The site on this universal stress protein from a Peptococcaceae bacterium posed a problem of mixed chemistry. Its helices exposed leucine, isoleucine and phenylalanine side chains, while backbone groups and a few charges lay close beside them. A binder had to cover the greasy surface while leaving those polar groups with partners, whether its own side chains or water.

The target sequence was: MFHKILVATDGSENALRAARFALELWRLQPEAKVALIHVYSVTPYTSVPPEAPFLPSLEKFIEEKSRQILDNTAKILQEAGVKVETITAEGEPGRVICDYAKKHGYDHIVIGARGSGLAELLFGSVAEKVVHLASCPVAVVK

The starting design, a helical minibinder of 68 residues, was: SNLPEDILEKVKELLEEMKRLLKENAKKFSDPEEIALEAVKQMYEKYPDVDINVINRILKEARKELSQ

This is the structural model for those sequences.
């Protein structure tokens, strides 16, 4: 059974289908908790030595856009009456999603099979990483 | 389908545009944060359908290339 569902989104059409799948799971068990997570990366590529810049205003801007993606995806669930929690987090998406699910007791992860073509070229498949790293069942939605 | 080739061409376009913006913004600002932040805003405005994480990765690559 699914009591705590974590839905990963990058705002893509596949992520929207993943959110719709999570909605159907919730309809089967409306007591289930549903959360959406979007992971962004602004880790400064600055290092020691410290001459490389630290970019806090850039991090704030990227975090703001992360929340916009979450809000847009959440509408699917909210319009159907789901009280959805939204989480923006920073780091490497596959690891962050799985670590968050484990730390907070999510018993099911829902993720789209593919992100955007640009994201997959640059970052590889987040869904494949989640399947490999997860400690709970993963639904990969096509 | 030429999806991988079209995607590679798009990455090259984004990278060249980001480098152009960073160079132009370096004429206006001295603060590396302002140079980078303005370039990201300009890219997001020009390419609203491109994921913010992609834009940020393009920024990283562009800064690396300009520093070489």
């Amino acid at each position: 059974m699914f009591h705590k569902i974590l839905v990963a989104t990058d705002g893509s059409e596949n992520a929207l289908r993943a959110a719709r799948f999570a909605l159907e799971l919730w309809r089967l068990q409306p007591e289930a908790k549903v959360a959406l997570i979007h992971v962004y990366s602004v880790t400064p590529y600055t290092s020691v030595p410290p001459e490389a810049p630290f970019l806090p205003s850039l991090e704030k801007f990227i975090e703001e856009k992360s929340r916009q993606i979450l809000d847009n995806t959440a509408k699917i669930l909210q319009e159907a009456g789901v009280k959805v929690e939204t989480i923006t987090a920073e780091g490497e998406p596959g690891r962050v999603i799985c670590d968050y699910a484990k730390k907070h007791g999510y018993d099911h992860i829902v993720i789209g099979a593919r992100g955007s073509g640009l994201a997959e070229l640059l970052f590889g498949s987040v869904a494949e990483k989640v399947v490999h790293l997860a400690s709970c069942p993963v639904a990969v939605v096509k | 389908s030429n999806l991988p080739e079209d995607i590679l061409e798009k990455v090259k376009e984004l990278l060249e545009e980001m480098k152009r913006l960073l160079k132009e913004n370096a004429k206006k600002f001295s603060d590396p944060e302002e140079i980078a932040l303005e370039a990201v805003k300009q890219m997001y405005e020009k390419y609203p359908d491109v994921d913010i994480n992609v834009i940020n990765r393009i920024l990283k690559e562009a800064r690396k290339e300009l520093s070489q």

Every structure and binding outcome here was computed, and nothing was measured. Each variant was made from the best design so far, which I call the template.

The first variant was N53F/R63V, both in the binder's third helix. Asn53 hydrogen-bonded to the backbone of target Val39 and Ser41 and lay against Tyr40 and Phe123, whereas Arg63 only grazed target Pro53 and Leu55. My reading of the prediction was that N53F/R63V greatly weakened binding. The binder could no longer be placed reliably on the target. A phenyl ring cannot make an amide's hydrogen bonds, so I suspected position 53, although the two substitutions were not separated.

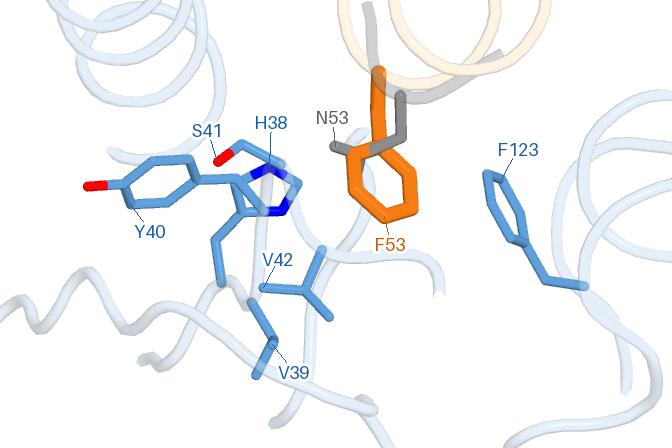
N53F is shown with target His38, Val39, Tyr40, Ser41 and Phe123, with the old side chain gray, the new one orange and target residues blue. Here and below, any dashes link polar atoms that lie close in one sampled model; a bond that most other predictions lack is treated as absent in the text.

In E33M/R57K, Glu33 on the second helix had rested against target Leu55, Pro56 and Ser57, hydrogen-bonding to the serine's backbone and side chain. Binder Arg57 had covered target Leu122 and Phe123 and bonded to the Leu122 backbone. When the pair was introduced, the predicted complex was weaker. Its geometry was too uncertain to read, but methionine lacks the carboxylate and lysine the broad guanidinium, so either set of hydrogen bonds may have suffered.

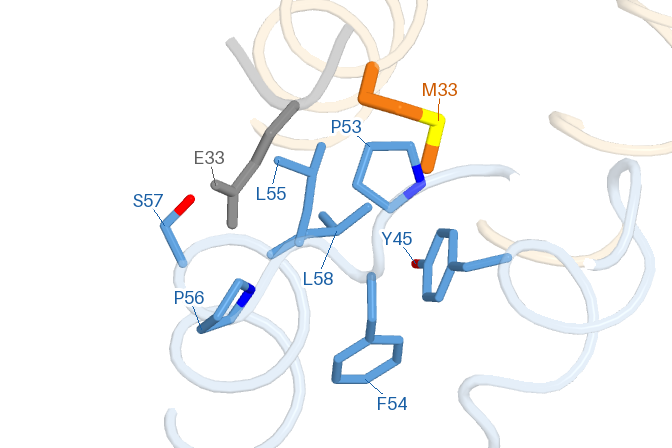
E33M is shown with target Leu55, Pro56, Ser57 and Leu58.

V11A/L37V shortened two hydrophobic side chains. Val11 on the first helix had brushed target Leu118, Leu121 and Leu122, and Leu37 on the second had sat against target Ser57, Leu58 and Phe61. Relative to the template, the pair was predicted to be detrimental to binding. Ala11 no longer reached Leu122 and Val37 lost Phe61, which suggested poorer coverage of both hydrophobic patches.

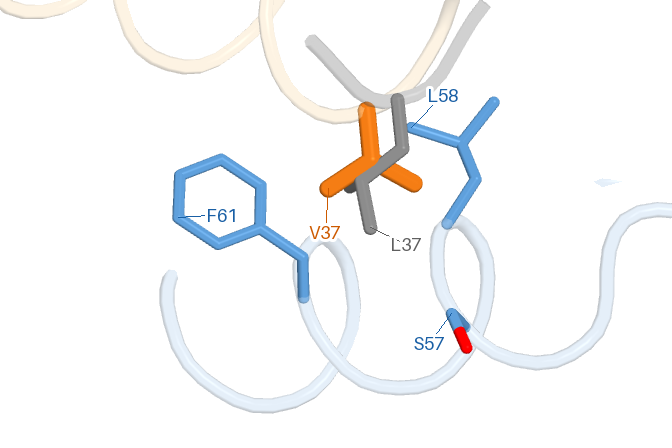
L37V is shown with target Ser57, Leu58 and Phe61.

I7D/K60H changed Ile7 on the first helix, which touched target Gly117, Leu118 and Leu121, and Lys60 on the third, which leaned on target Tyr45. On the prediction, I called it a winner for binding, and it became the template. Asp7 kept Gly117 and Leu118, while His60 met target Pro44. Elsewhere, binder Val11 gained contact with target Leu122, binder Arg57 reached Pro44, and binder Asn56 added a hydrogen bond to the backbone of target Val42. The third helix may have settled better against that target loop, but neither substitution could be credited alone.

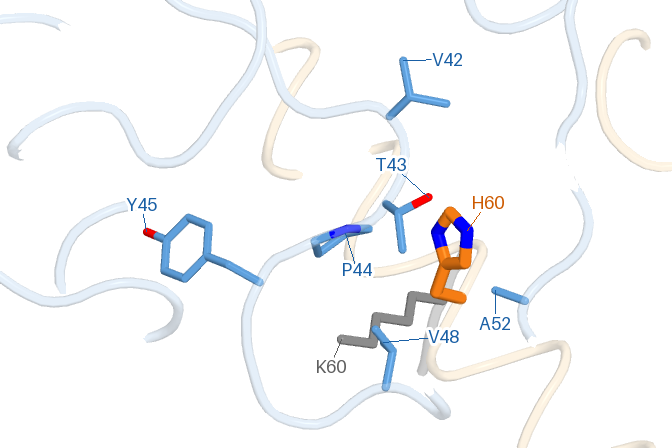
K60H is shown with target Val42, Thr43, Pro44 and Tyr45.

Next came Y44F/V54L. Tyr44 on the second helix lay along target Lys65, and Val54 on the third nestled among target Leu118, Ala119 and Leu122. With these substitutions, the computed verdict for binding was impairment. Phe44 touched target Phe61 instead, Leu54 lost Ala119, and binder Asp7, Val11 and Val50 lost target Gly117, Leu122 and Leu118, respectively. The larger leucine may have propped the binder away from that helix.

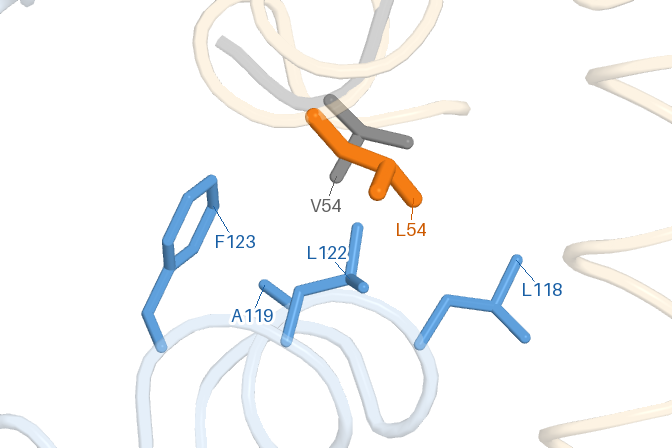
V54L is shown with target Leu118, Ala119, Leu122 and Phe123.

K41F/E61T replaced Lys41 on the second helix, which lay against target Phe61, and Glu61 on the third, which skimmed target Ser47. Carrying both, the binder was expected to attach far less firmly. Phe41 still met the target's Phe61, Thr61 made no lasting contact, and binder Arg63 lost target Pro53. These modest shifts did not explain so large a decline.

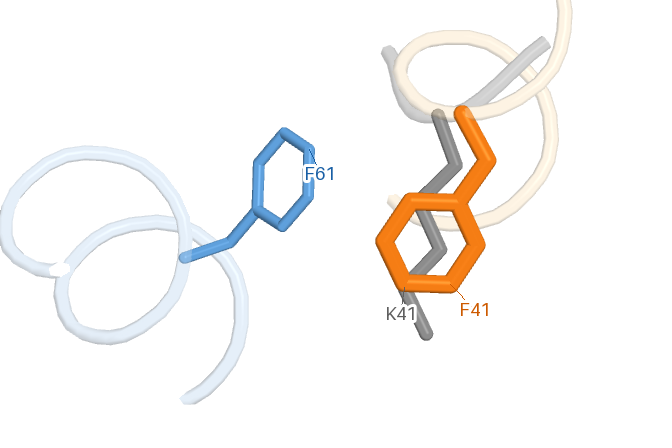
K41F is shown beside target Phe61.

In L14Y/K64N, Leu14 on the first helix had only a glancing contact with target Leu118 in this template, and Lys64 on the third had no persistent partner. My guess from the modelling was that the pair weakened binding. Tyr14 engaged Leu118 more fully, but binder Val11 lost target Leu122, so the ring perhaps gained its contact at a neighbor's expense.

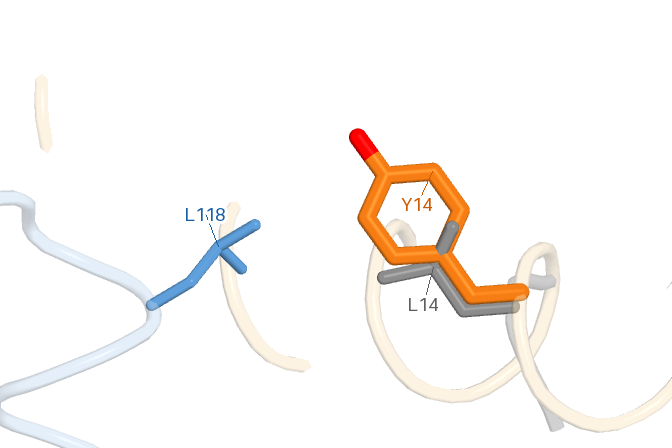
L14Y is shown beside target Leu118.

N56Y/R57V altered adjacent residues of the third helix. Asn56 bonded to the backbone of target Ser41 and Val42 and touched Ile62, while Arg57 spanned target Pro44, Leu122 and Phe123 and bonded to the Leu122 backbone. When both were replaced, the modelled complex was much weaker. Tyr56 contacted target Ser41, Val42, Leu58 and Ile62, but kept only the Val42 hydrogen bond, and Val57 retained just Phe123. Binder Val11 and Ile52 also lost target Leu122 and Lys65, respectively. Extra aromatic surface apparently did not repay the lost hydrogen bonds and packing.

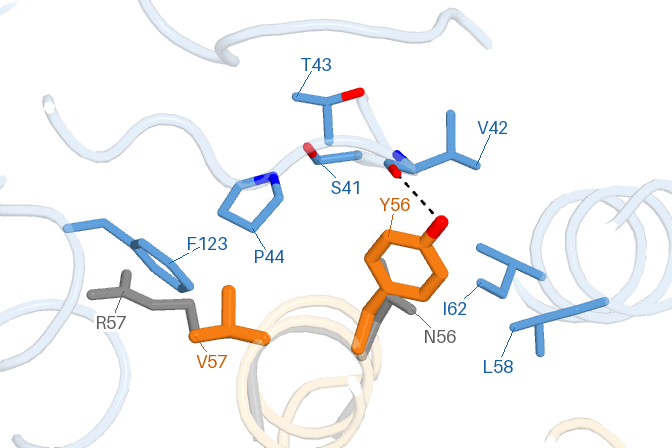
N56Y/R57V is shown with target Ser41, Val42, Pro44, Leu58, Ile62 and Phe123.

D7W/E33L exchanged two binder carboxylates for hydrophobic groups. Asp7 had touched target Gly117 and Leu118, and Glu33 had held its hydrogen bonds to target Ser57. By the prediction, this was likely to be highly detrimental relative to the template. No dependable arrangement of the complex emerged. Leucine's inability to bond to the serine was one plausible cause, and the bulk of tryptophan another.

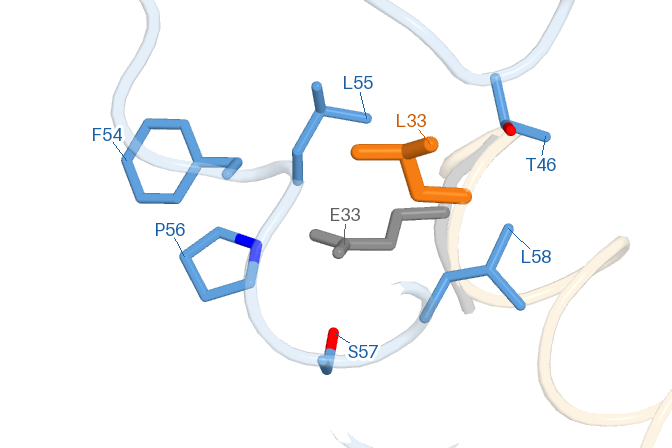
E33L is shown with target Leu55, Pro56, Ser57 and Leu58.

L14Y/E61T revisited binder Leu14 and Glu61, with their light contacts to target Leu118 and Ser47, respectively. I called this combination a predicted loser for binding. Tyr14 again pressed against Leu118 and Thr61 again found no stable partner, but binder Val11 kept its contact this time, so displacement of that neighbor could not be a general explanation for the tyrosine variants. The contacts left the result unexplained.

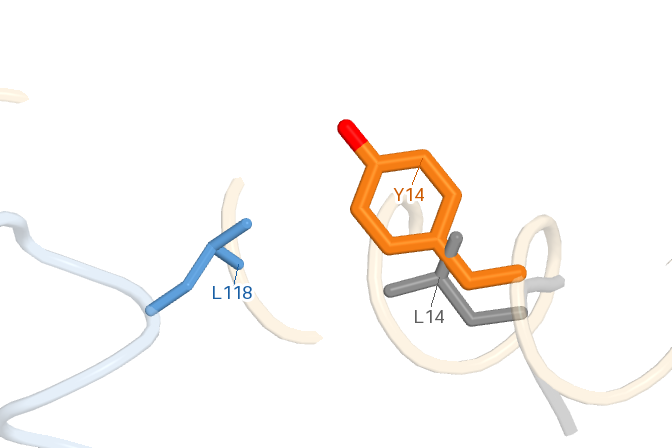
L14Y is shown with target Leu118.

P32A/D51E involved Pro32 on the second helix, which had no consistent target contact in this template, and Asp51 in the loop before the third, which sat near the like charge of target Asp10. With the pair introduced, the computed verdict was improvement, and both were carried forward. Glu51 lightly touched target Asp10, His38 and Ile69, and binder Tyr44 gained target Phe61. The charge was unchanged, but a longer side chain may have let the carboxylate find a more comfortable position. An effect of alanine on the helix was also possible.

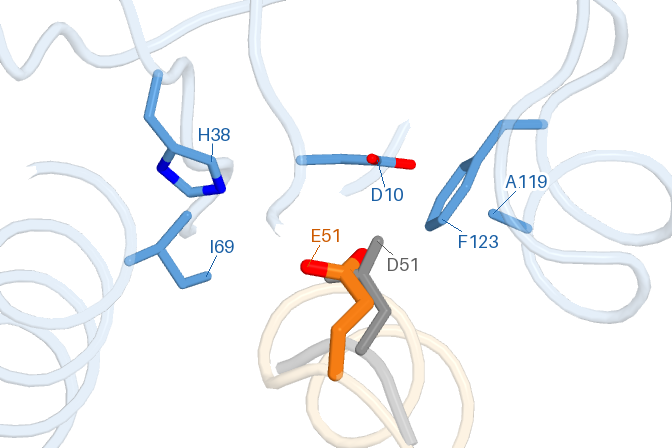
D51E is shown with target Asp10, His38, Ile69, Ala119 and Phe123.

E33T/A36R fell within the second helix. Glu33 lay across target Leu55, Pro56 and Ser57 and bonded to the serine's backbone, while Ala36 just reached Leu55. With these substitutions aboard, the binder was predicted to hold much less firmly. Arg36 rested on Leu55 and binder Ile58 gained target Leu122, but Thr33 kept only faint contacts and no hydrogen bond. Binder Arg57 also lost a bond it had made to target Thr46 in the template. Threonine seemed a poor stand-in for the carboxylate.

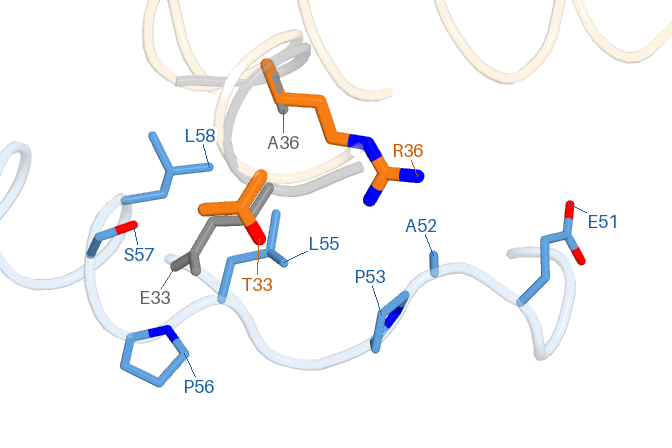
E33T/A36R is shown with target Pro53, Leu55, Pro56, Ser57 and Leu58.

In K41L/L59Y, binder Lys41 had contacted target Phe61, and Leu59 on the third helix had grazed target Leu58. I took the prediction to mean that the pair weakened binding. Leu41 kept Phe61 and Tyr59 lay against target Leu55 and Leu58, so the contacts offered no clear cause. Both hydrophobic replacements of Lys41 had now appeared in poorer variants, hinting that its charge or solvation mattered.

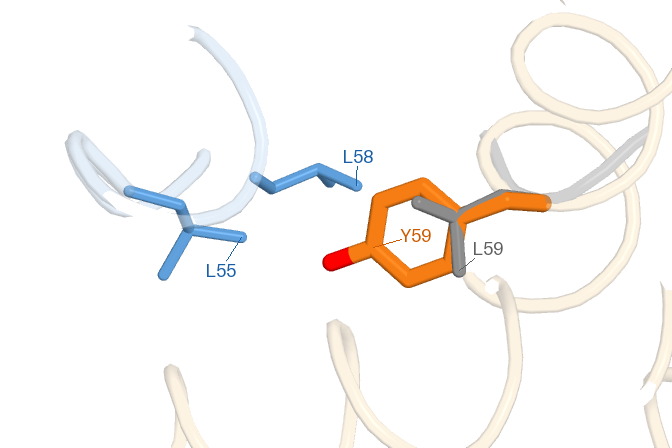
L59Y is shown with target Leu55 and Leu58.

L14D/E33A changed binder Leu14, at the edge of target Leu118, and binder Glu33, bonded to the backbone of target Ser57. Once they were introduced, the computed complex was far weaker. There was no trustworthy placement to inspect. Alanine could not supply the side-chain hydrogen bond, and aspartate in place of leucine may also have disturbed the binder's own packing.

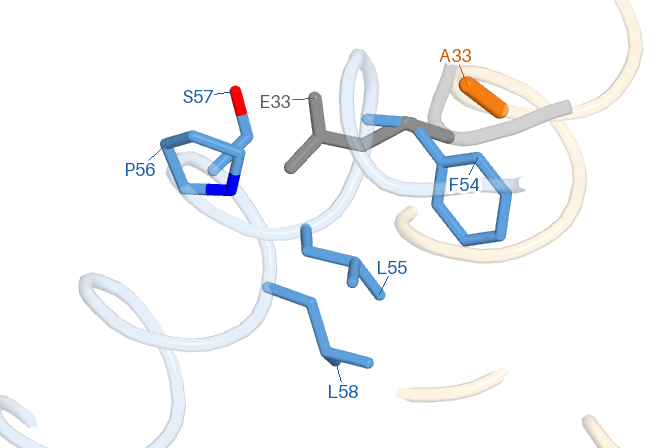
E33A is shown with target Phe54, Leu55, Pro56, Ser57 and Leu58.

I52Y/R57L lay in the third helix. Ile52 fitted against target Phe61, Ile62 and Lys65, while Arg57 touched target Pro44, Leu122 and Phe123 and bonded to Thr46 and the Leu122 backbone. Compared with the template, the pair was modelled as severely detrimental to binding. The binding geometry was unresolved, so I could only infer that tyrosine crowded its site, that leucine forfeited the arginine's hydrogen bonds, or both.

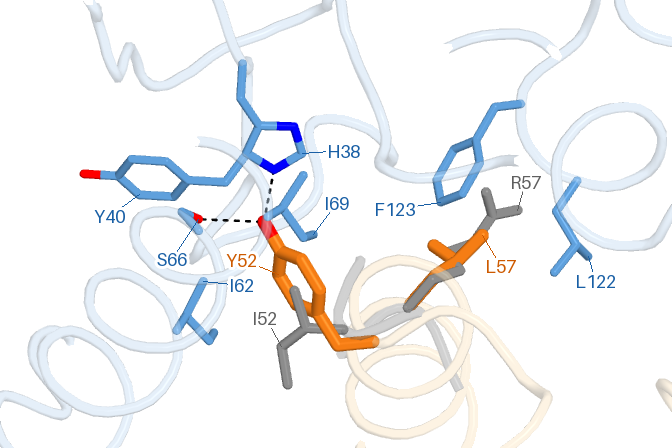
I52Y/R57L is shown with target His38, Tyr40, Ile62, Ile69, Leu122 and Phe123.

E33D/L59M shortened binder Glu33, still bonded to the backbone of target Ser57, and replaced binder Leu59, which brushed target Leu58. I called it a winner for predicted binding, and it became the template. Asp33 stayed against target Leu55, Pro56 and Ser57, and bonded to the backbones of both Ser57 and Leu58 as well as the serine side chain. Met59 lightly touched Leu55 and Leu58. Binder Ile58 gained target Leu122, although binder Tyr44 lost target Phe61 and binder Arg57 its bond to target Thr46. The shorter carboxylate probably capped the exposed amides at the start of the target helix more neatly, though methionine may have contributed.

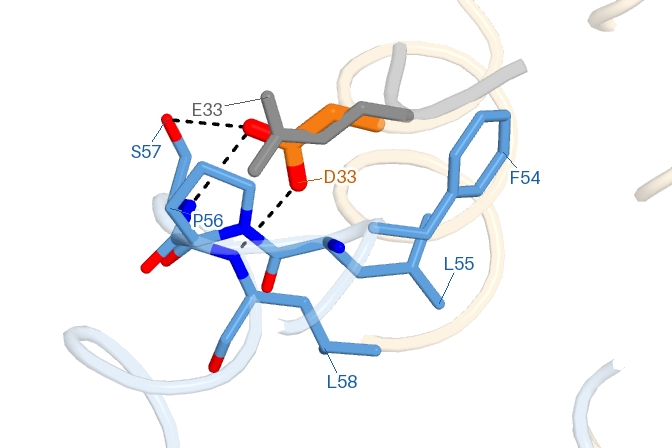
E33D is shown with target Phe54, Leu55, Pro56, Ser57 and Leu58.

A36W/R57Y put aromatic rings in place of binder Ala36, in marginal contact with target Leu58, and binder Arg57, which covered target Leu122 and Phe123 and bonded to the Leu122 backbone. With both in place, the predicted verdict was impairment. Trp36 met target Leu55, and Tyr57 kept both packing partners but not the hydrogen bond. Other contacts shifted: binder Ala32 and Tyr44 gained target Pro53 and Phe61, binder Ile52 traded target Phe61 for His38, and binder Asp7 and Val11 lost target Gly117 and Leu121. The missing bond and a looser first helix may have outweighed the gains.

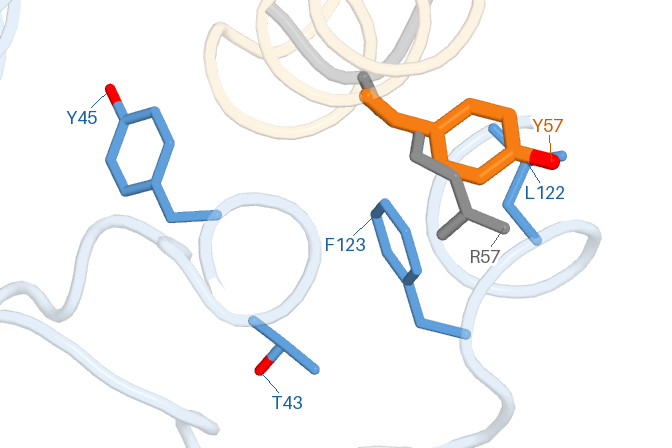
R57Y is shown with target Thr43, Tyr45, Leu122 and Phe123.

The best design overall carried I7D/P32A/E33D/D51E/L59M/K60H. It was predicted to bind far better than the starting design, with a confidently modelled interface.

Its sequence was: SNLPEDDLEKVKELLEEMKRLLKENAKKFSDADEIALEAVKQMYEKYPDVEINVINRIMHEARKELSQ

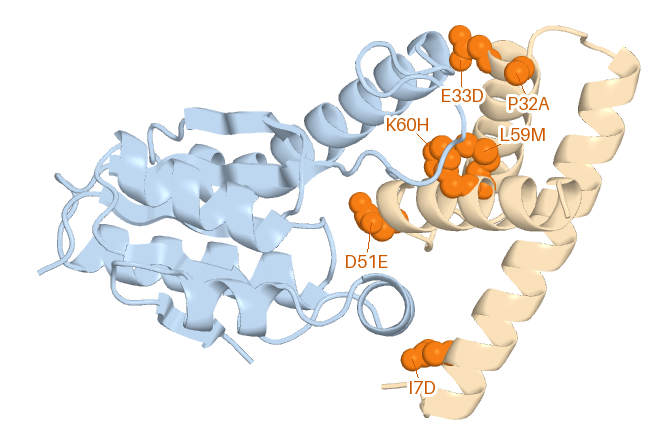
The whole final complex is shown with the target pale blue, the binder pale orange and the side chains that differ from the start as orange spheres.

The predictions favored a binder that combined fitted hydrophobic side chains with hydrogen bonds to the target's backbone. They favored a carboxylate at binder position 33, aspartate in the best design, facing target Ser57 and Leu58. They also favored keeping binder Asn53 and Asn56 against the backbone around target Ser41, and binder Arg57 against target Leu122 and Phe123. Binder Leu37, Val40 and Ile52 covered the patch formed by target Leu58, Phe61 and Ile62, flanked by binder Lys41 and Tyr44. Binder Leu8, Val11, Val50, Val54 and Ile58 supplied aliphatic cover for target Leu118, Leu121 and Leu122. At the margins, binder Asp7, Ala32, Glu51, Met59 and His60 all arrived in improved variants, although paired substitutions left every individual preference an inference.

The predictions argued against giving up those polar anchors, trimming binder Val11 and Leu37 together, or making position 41 hydrophobic. Nor did they reward bulk for its own sake: every variant that introduced phenylalanine, tyrosine or tryptophan fared worse, even when the new ring touched more of the target.